An arginine stands beside a groove lined with leucines, offering a binder both a charge to pair with and a long side chain to lean against. It belongs to the target, a FlgN family protein from Micrococcales, whose binding site is mostly helical.

Target sequence: MGANELSIQLWRERELLEMLLFKLDEQQLLLAAGRSQWIQFAAREIDQVLDRLRGAGLARTVEVATVAEEWGAPDATTIRELIAHAPEGAWQEVFADHLRALTKLAAEVEQMRDANAEQLSGVLRATQETIAALGHDTGEYTTKGDRARDDAARIIDTEM

The starting design is a 63-residue minibinder with two helices: DDDDDDDDDEEKERRKKELLSFLISLVRYLIKNGATPEEIKKVIDIVFGLFPFFDFDDIFDDI

Predicted complex (target, then binder):
């Protein structure tokens, strides 16, 4: 029965989201401790979990379509829609629990992502401003440097 | 034909190339303004720390 396979995939997705929370927390701790040499490695690990989550999401989409057909609701494309068509029995509550957990975990991941990105951008901006203030004192100056700084500020403001 | 997956990979690679181009410009600016190698390395580390956050949108699509 496809419902059992879908539930297994949803447990895997929940585990990947918990792993992502852990990796985001690690990056935040490394930054707070001033260990900038490890920030890039933490970012690489985050990117690897994101790739696995992307694959899990595709697998979920396929399994949702299978269960939707089996439950007579071929138009259902999300877990939320499937729950409305669950047959009498345990599956309605099983998938409702998955949905609540996935929604909570996704919100927590999003919140921590935003916090880490803001902290990294803030440190970058402060570093640029400190170096720019020192540029007047060295007496060395180029128009290329000014353009690169302006581009950087614009990109950071847009991408955030 | 198998072009659907390639579109997502192309967009991710384009965003990363834009960030790398920005990084190169920023490093040139820092060198010209007298940044030490340690300051430049710190900037590089921080910019690469931001790379994963351009890819997050896909994982929060409808559940």
């Amino acid at each position: 029965m496809g419902a059992n396979e879908l539930s297994i995939q949803l447990w895997r997705e929940r585990e990947l989201l918990e792993m992502l929370l852990f990796k985001l927390d690690e990056q935040q701790l490394l930054l707070a401790a001033g260990r900038s040499q490890w920030i890039q490695f933490a970012a690489r690990e985050i990117d690897q979990v994101l790739d696995r989550l992307r694959g899990a999401g595709l697998a979920r989409t396929v399994e949702v379509a299978t269960v939707a057909e089996e439950w007579g609701a071929p138009d259902a494309t999300t877990i939320r829609e499937l729950i409305a068509h669950a047959p009498e029995g345990a599956w309605q509550e099983v998938f409702a629990d998955h949905l609540r957990a996935l929604t909570k975990l996704a919100a927590e991941v999003e919140q921590m992502r935003d916090a880490n990105a803001e902290q990294l951008s803030g440190v970058l901006r402060a570093t640029q401003e400190t170096i720019a203030a020192l540029g007047h004192d060295t007496g060395e100056y180029t128009t290329k440097g000014d353009r690169a700084r302006d581009d950087a500020a614009r990109i950071i403001d847009t991408e955030m | 034909d198998d072009d659907d997956d390639d579109d997502d990979d192309e967009e991710k690679e384009r965003r990363k190339k834009e960030l790398l181009s920005f990084l190169i410009s920023l490093v040139r600016y820092l060198i010209k303004n007298g940044a030490t190698p340690e300051e430049i390395k710190k900037v590089i580390d921080i910019v690469f720390g931001l790379f994963p956050f351009f890819d997050f949108d896909d994982i929060f699509d409808d559940i």

Every structure and every verdict on binding here comes from computation, not measurement. Each step makes a few substitutions together in the parent sequence, the best design so far, and is judged against it.

Step 1 introduces Y29K and F53D, and predicted affinity decreases. In the parent, the binder's Tyr29 touches target Ala148, while its Phe53 nestles among target Leu24, Arg113, Asn116, Ala117 and Leu120. The variant cannot be placed reliably, but putting a charged aspartate in such largely nonpolar surroundings is a plausible cost.

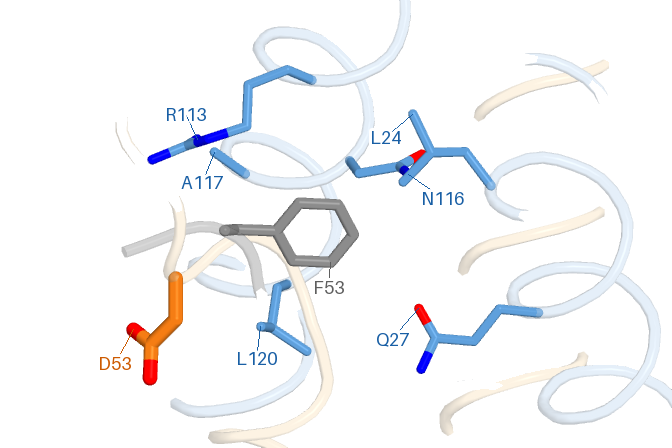
F53D near target Leu24, Arg113 and Leu120, with the old side chain gray, the new one orange and target residues blue. In every panel, a dashed line is a polar contact in that particular model; a bond that most other predictions lack is treated as absent in the text.

In step 2, the binder is altered by E39D, P52L and D55N, and its modelled grip loosens. Originally, its Glu39 meets target Ile131, Pro52 rests against target Ala43 and Ile46, and Asp55 hydrogen-bonds to target Arg54 through the backbone. Asparagine removes a charge lying between that arginine and target Asp47, but without a dependable model the cause remains open.

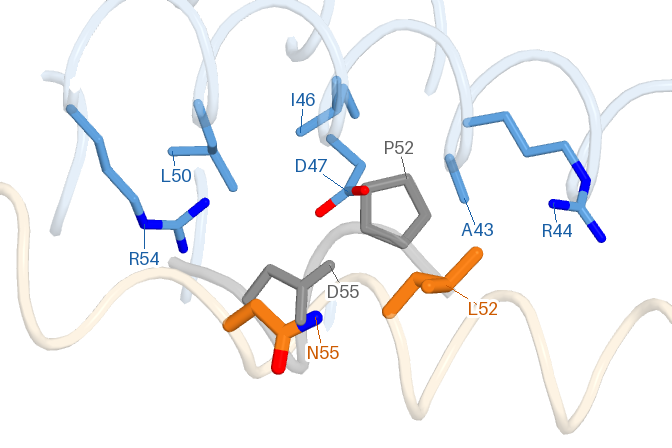
P52L and D55N beside target Ala43, Ile46, Asp47 and Arg54.

For step 3, the computed effect of F22I, V43F and F53G is strongly unfavorable. The binder's Phe22 had covered target Ile155 and Ile156, and its Val43 had met target Leu124. The new arrangement is uncertain, though glycine at 53 would presumably leave a cavity and make helix 2 less stable.

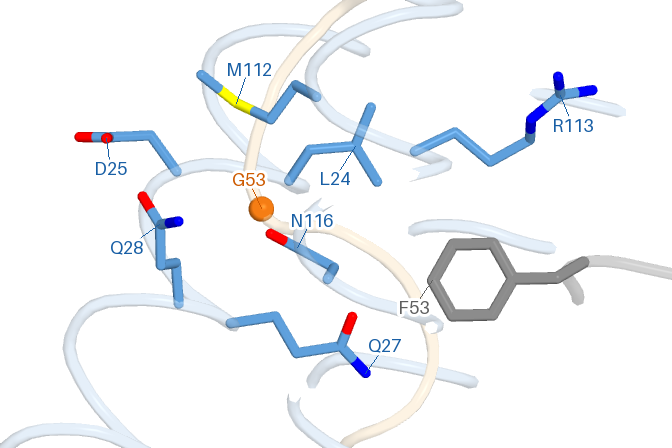
F53G near target Leu24, Arg113 and Asn116, with the variant overlaid on the parent's pose.

With F53K, F60L and I63L in step 4, expected affinity falls. In the parent, binder Phe60 lies against target Ala106, Val109 and Glu110, and binder Ile63 against target Leu99 and Leu102. No trustworthy placement emerges. The leucines remain nonpolar, so suspicion falls on the lysine, which would bring a positive charge near target Arg113.

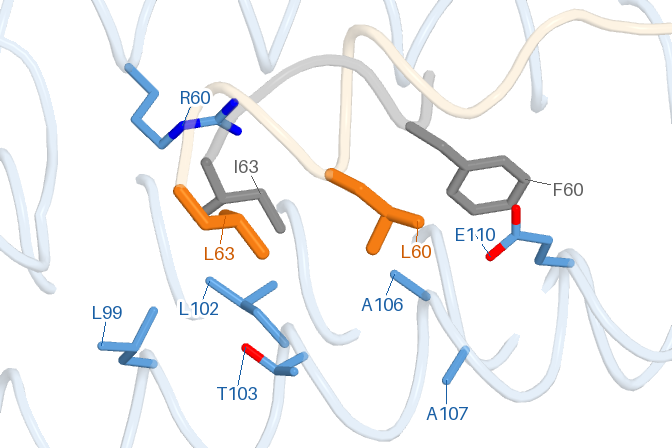
I63L and F60L near target Leu99, Leu102, Ala106 and Glu110.

Step 5 makes E39N, P52R and F60N, and the predicted hold weakens. The model cannot settle on a binding position. Binder residues 52 and 60 previously faced nonpolar surface, including target Ile46 and Val109 respectively, and burying arginine or asparagine there would probably mean shedding water for little return.

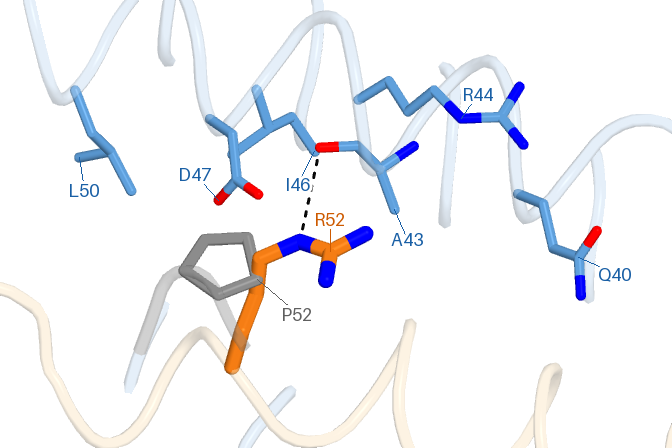
P52R beside target Ala43, Ile46 and Asp47.

The modelled effect of step 6, with F22V, L26Q and F54K, is unfavorable. The binder's Phe54 had no lasting contact, and its Leu26 touched target Gln128. A smaller residue at 22 and a polar one at 26 may thin helix 1's nonpolar face, although the geometry is too uncertain to tell.

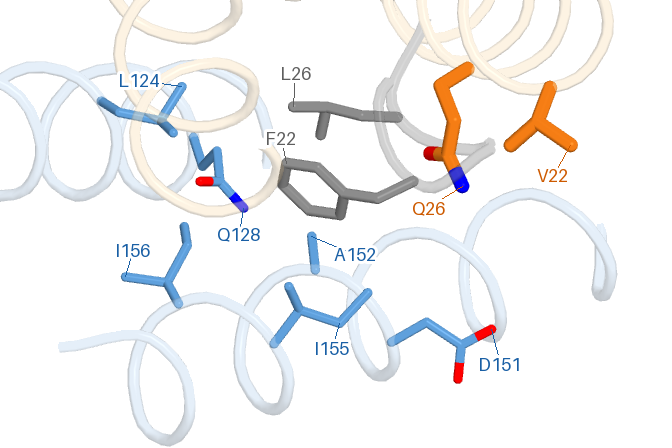
F22V and L26Q near target Gln128, Ile155 and Ile156, with the variant overlaid on the parent's pose.

As a result of F53N and F56Y in step 7, computed affinity drops. The binder's Phe56 normally fills the groove formed by target Leu20, Leu24, Ile46, Leu50, Val109 and Arg113. There is no reliable structure of the variant, but both substitutions add polar groups where hydrogen-bond partners are likely to be scarce.

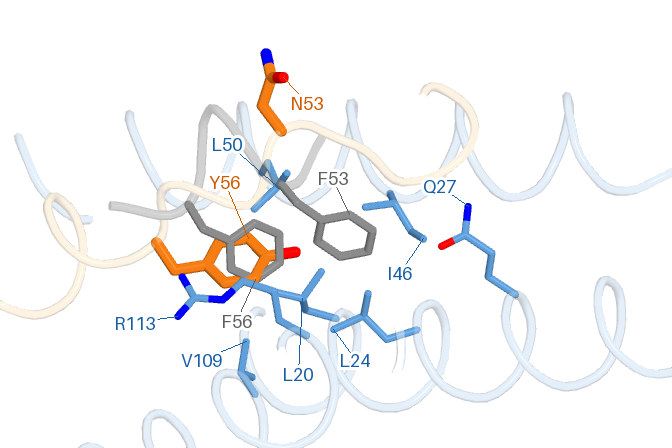
F56Y and F53N among target Leu20, Leu24, Leu50 and Arg113.

Step 8 applies K16R, I46M and F60Y, and the expected grip slackens. Binder Lys16 had no persistent partner, whereas binder Ile46 fitted against target Leu120, Val123 and Leu124. A more flexible chain at 46 or an added hydroxyl at 60 could be responsible, and the doubtful placement cannot distinguish them.

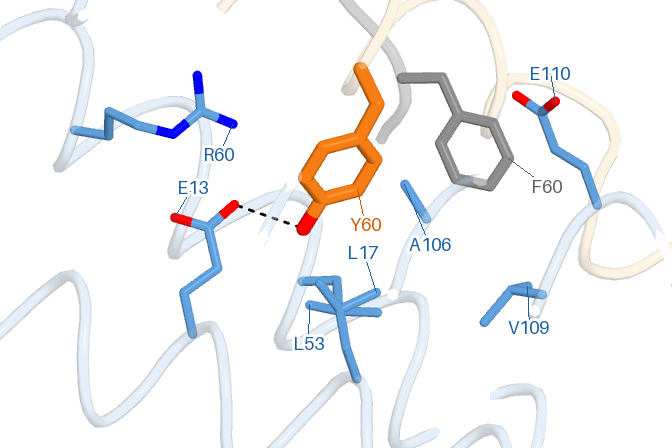
F60Y near target Glu13, Leu17, Ala106 and Val109.

In step 9, K42R, I46V and F56H have a strongly unfavorable predicted effect. The binder's Lys42 only grazed target Ser36, Val123 and Thr127. The variant's contacts are unresolved, but valine shortens the binder's reach at 46, and histidine's polar ring seems a poor match for the leucines around 56.

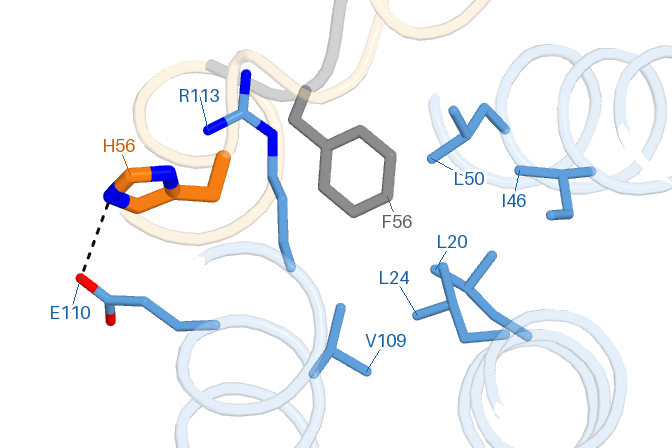
F56H amid target Leu20, Leu24, Ile46 and Val109.

With G49A, L50K and F56V in step 10, modelled affinity declines. Binder Gly49 had a backbone hydrogen bond to target Gln27, and binder Leu50 lay against target Ala117 and Leu120. Lysine would bring charge to that nonpolar patch while valine underfills the groove, though no firm model supports either explanation. The starting design remains the parent.

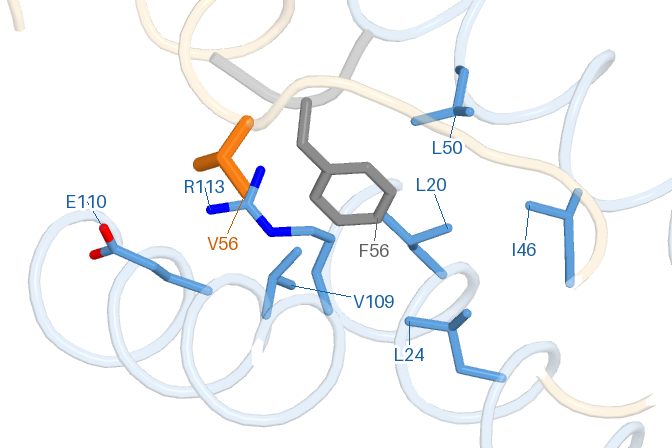
F56V among target Leu24, Ile46, Leu50 and Val109.

Step 11 alters the binder by L26M, K42F and P52V, and its predicted grip tightens greatly. Met26 keeps the contact with target Gln128. Phe42 settles against target Ser36 and Val123, which lysine merely brushed. Val52 retains target Ala43 and Ile46 and also reaches Asp47, although binder Gly49 loses its hydrogen bond.

The ring probably adds useful nonpolar surface, and valine may ease the helix by restoring the backbone NH that proline lacks. Leucine restores it too, yet appeared in a weaker variant, so size or the accompanying changes may matter. All three substitutions share the credit and enter the parent sequence.

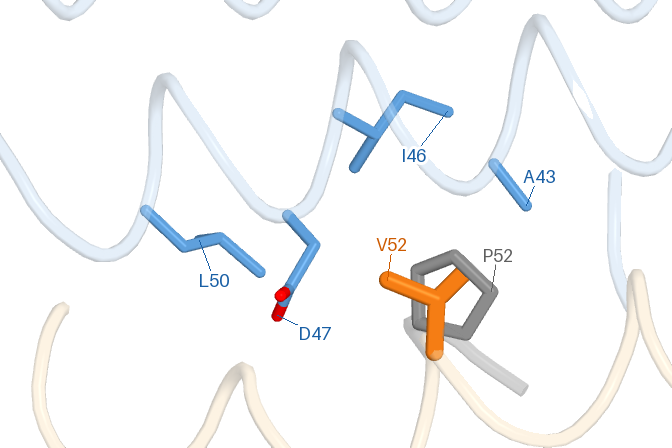
P52V beside target Ala43, Ile46, Asp47 and Leu50.

The computed effect of F48Y and F60L in step 12 is favorable. Binder residue 48 leaves target Gln40 for Ala43, and as tyrosine it hydrogen-bonds to target Asp47. Leu60 keeps the contacts with target Ala106, Val109 and Glu110, so an aromatic ring appears unnecessary there. F60L also featured in step 4, a reminder that a group's outcome need not apply to each member. Both substitutions are carried forward.

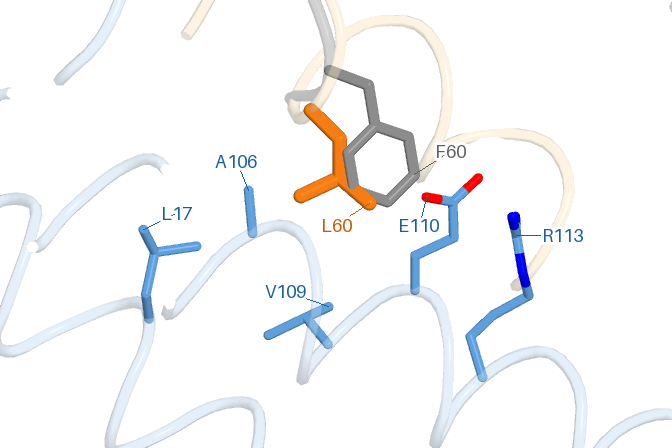
F60L against target Ala106, Val109 and Glu110.

After N33M and F56I in step 13, predicted affinity roughly holds. Binder Met33 reaches target Ile131, where asparagine only skimmed Gly135. Binder Ile56 keeps target Leu24, Leu50 and Arg113 but loses Leu20, Ile46 and Val109. A gain may be offsetting a loss, or the groove may simply tolerate isoleucine. The parent sequence is unchanged.

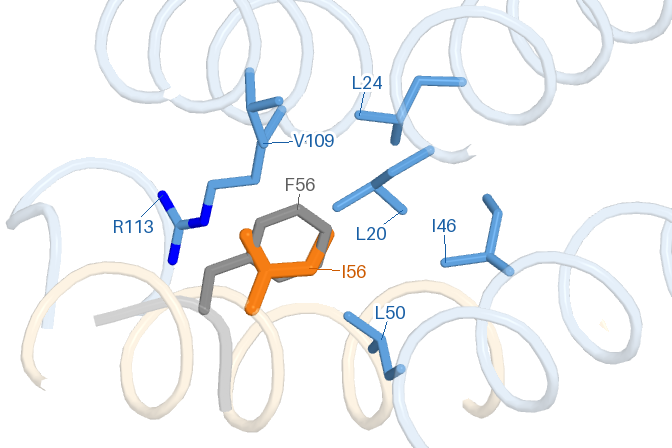
F56I among target Leu20, Leu24, Leu50 and Arg113.

Step 14 brings Y29F, N33L and L60Y, and the modelled grip loosens sharply. Binder residue 29 loses target Ile131 and Ala132, which Leu33 takes over. Tyr60 hydrogen-bonds to target Glu13 and meets Leu17 and Leu53, keeping Ala106 but giving up Val109 and Glu110. The whole binder shifts, and its Phe56 parts from target Leu24. A new hydrogen bond seems not to repay disturbed packing.

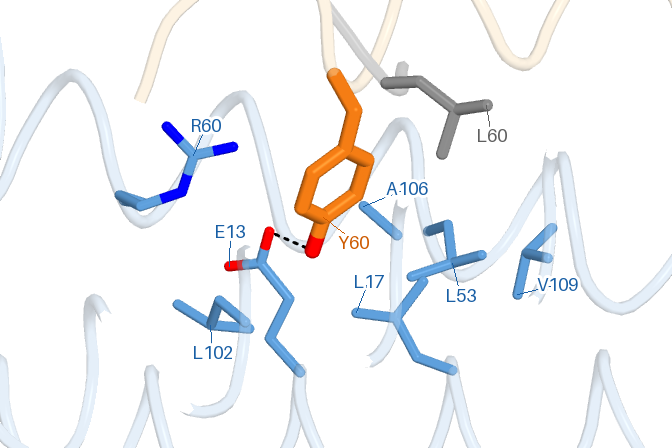
L60Y near target Glu13, Leu17, Leu53 and Ala106.

For step 15, the expected effect of L50E and D62S is strongly unfavorable. Binder Ser62 keeps a backbone hydrogen bond to target Arg60 and adds another bond to it. Binder Glu50 still faces target Ala117 and Leu120, but they offer its charge no partner, which is the likelier problem. The binder moves, and its Phe22 and Met26 lose target Leu124 and Thr127 respectively.

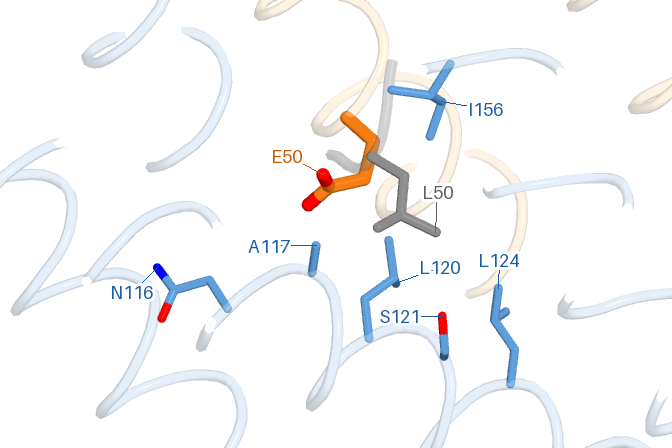
L50E near target Ala117, Leu120 and Leu124.

As a result of F22Y, F56Y and I63L in step 16, computed affinity decreases. Binder Tyr22 still touches target Leu124. Binder Leu63 keeps target Leu102 and trades Leu17 for backbone bonds to Ile79 and Arg80. Tyr56 loses target Leu20, Leu24 and Ile46, suggesting that its hydroxyl is unwelcome deep in the groove. The binder's Asp55 also loses its salt bridge to target Arg54.

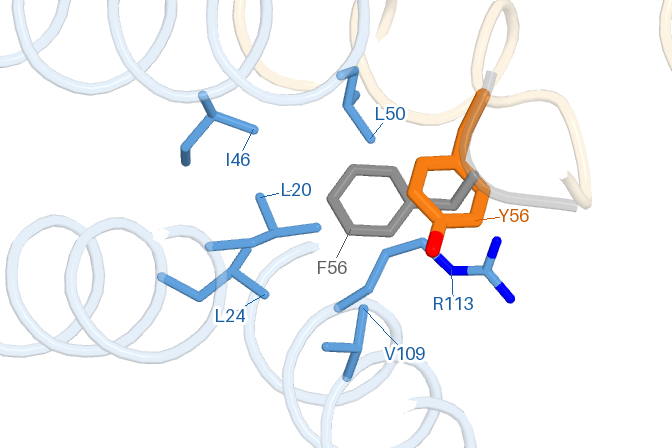
F56Y among target Leu20, Leu24, Ile46 and Val109.

Step 17 changes the binder by Y48P, L50F and F56M, and the predicted hold becomes far weaker. Pro48 touches target Gln40, forfeits the bond to Asp47 and may distort helix 2. Phe50 keeps target Leu120 but swaps Ala117 for Leu124 and Ile156. Met56 leaves the groove's leucines, lying instead by target Ala106, Val109 and Glu110. The binder is displaced, which suggests that shape matters as well as hydrophobicity.

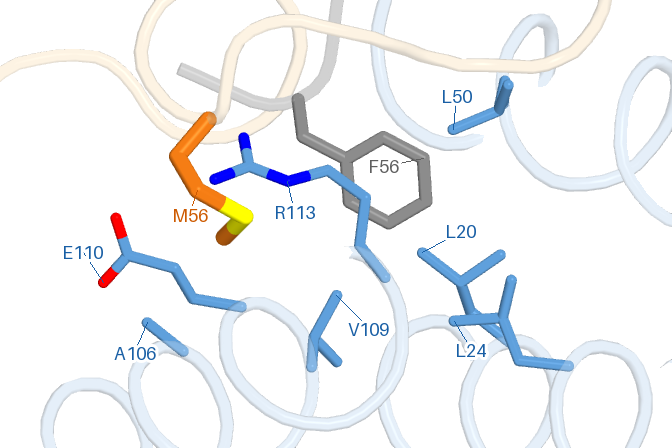
F56M near target Leu24, Ala106, Val109 and Glu110.

In step 18, the modelled effect of Y29D, N33H and Y48R is favorable. Binder Asp29 still touches target Ile131, while His33 rests against target Leu134 and Gly135. Arg48 exchanges target Ala43 and Asp47 for a hydrogen bond to the backbone of Glu159, near the target's C terminus. Helix 1 gains contacts too, with binder Leu23 and Ile24 meeting target Ile156 and Met26 meeting target Leu124. Arginine's long reach may help gather the target's tail against the binder, though no substitution is isolated. This variant becomes the parent sequence.

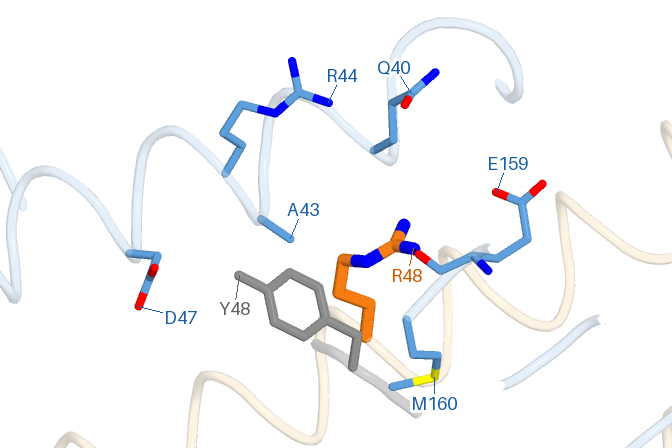
Y48R near target Asp47, Glu159 and Met160.

With R48Y, F54Y and D62H in step 19, predicted affinity falls. Binder Tyr48 returns to target Ala43 and Asp47, abandoning Glu159, and Tyr54, like the phenylalanine before it, finds no lasting partner. His62 keeps the backbone bond to target Arg60 but loses the salt bridge. Binder Leu23 and Ile24 release target Ile156, and Val27 releases target Ala152. This fits a role for Arg48 in holding the tail, but the lost charge at 62 could also contribute.

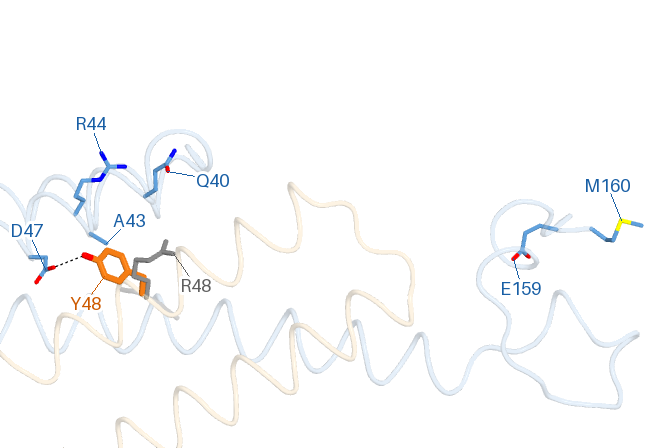
R48Y near target Ala43, Asp47 and Glu159.

The best design is therefore the one from step 18, carrying L26M, Y29D, N33H, K42F, F48R, P52V and F60L. It is predicted to bind far better than the start, with a confidently modelled interface.

Final sequence: DDDDDDDDDEEKERRKKELLSFLISMVRDLIKHGATPEEIKFVIDIVRGLFVFFDFDDILDDI

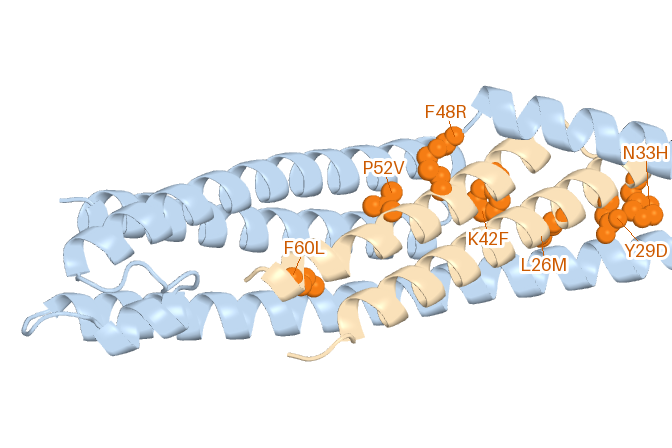
The final complex, with the target pale blue, the binder pale orange and side chains that differ from the start as orange spheres.

The predictions favor a binder whose second helix lays a nonpolar stripe along the target. Phe53 belongs between target Leu24, Arg113 and Leu120, and Phe56 in the adjoining groove, where isoleucine may be tolerated. Around them, the favored residues are medium-sized and aliphatic: Ile46 and Leu50 over target Leu120, Val52 by target Ile46, Leu60 by target Val109, and Ile63 by target Leu102. Phe42 extends the stripe to target Val123, while Phe22 and Met26 on helix 1 cover target Leu124 and Gln128.

Polar side chains are favored at the edges, with Asp29 and His33 near target Ile131 and Leu134, Arg48 reaching the backbone of target Glu159, and Asp55, Asp57 and Asp62 pairing with target Arg54, Arg113 and Arg60. Because the substitutions always come in groups, individual preferences remain inferences. The computed trends argue against charge or extra bulk at binder position 50, polar residues or glycine at 53, polar rings at 56, tyrosine at 60 and proline at 48.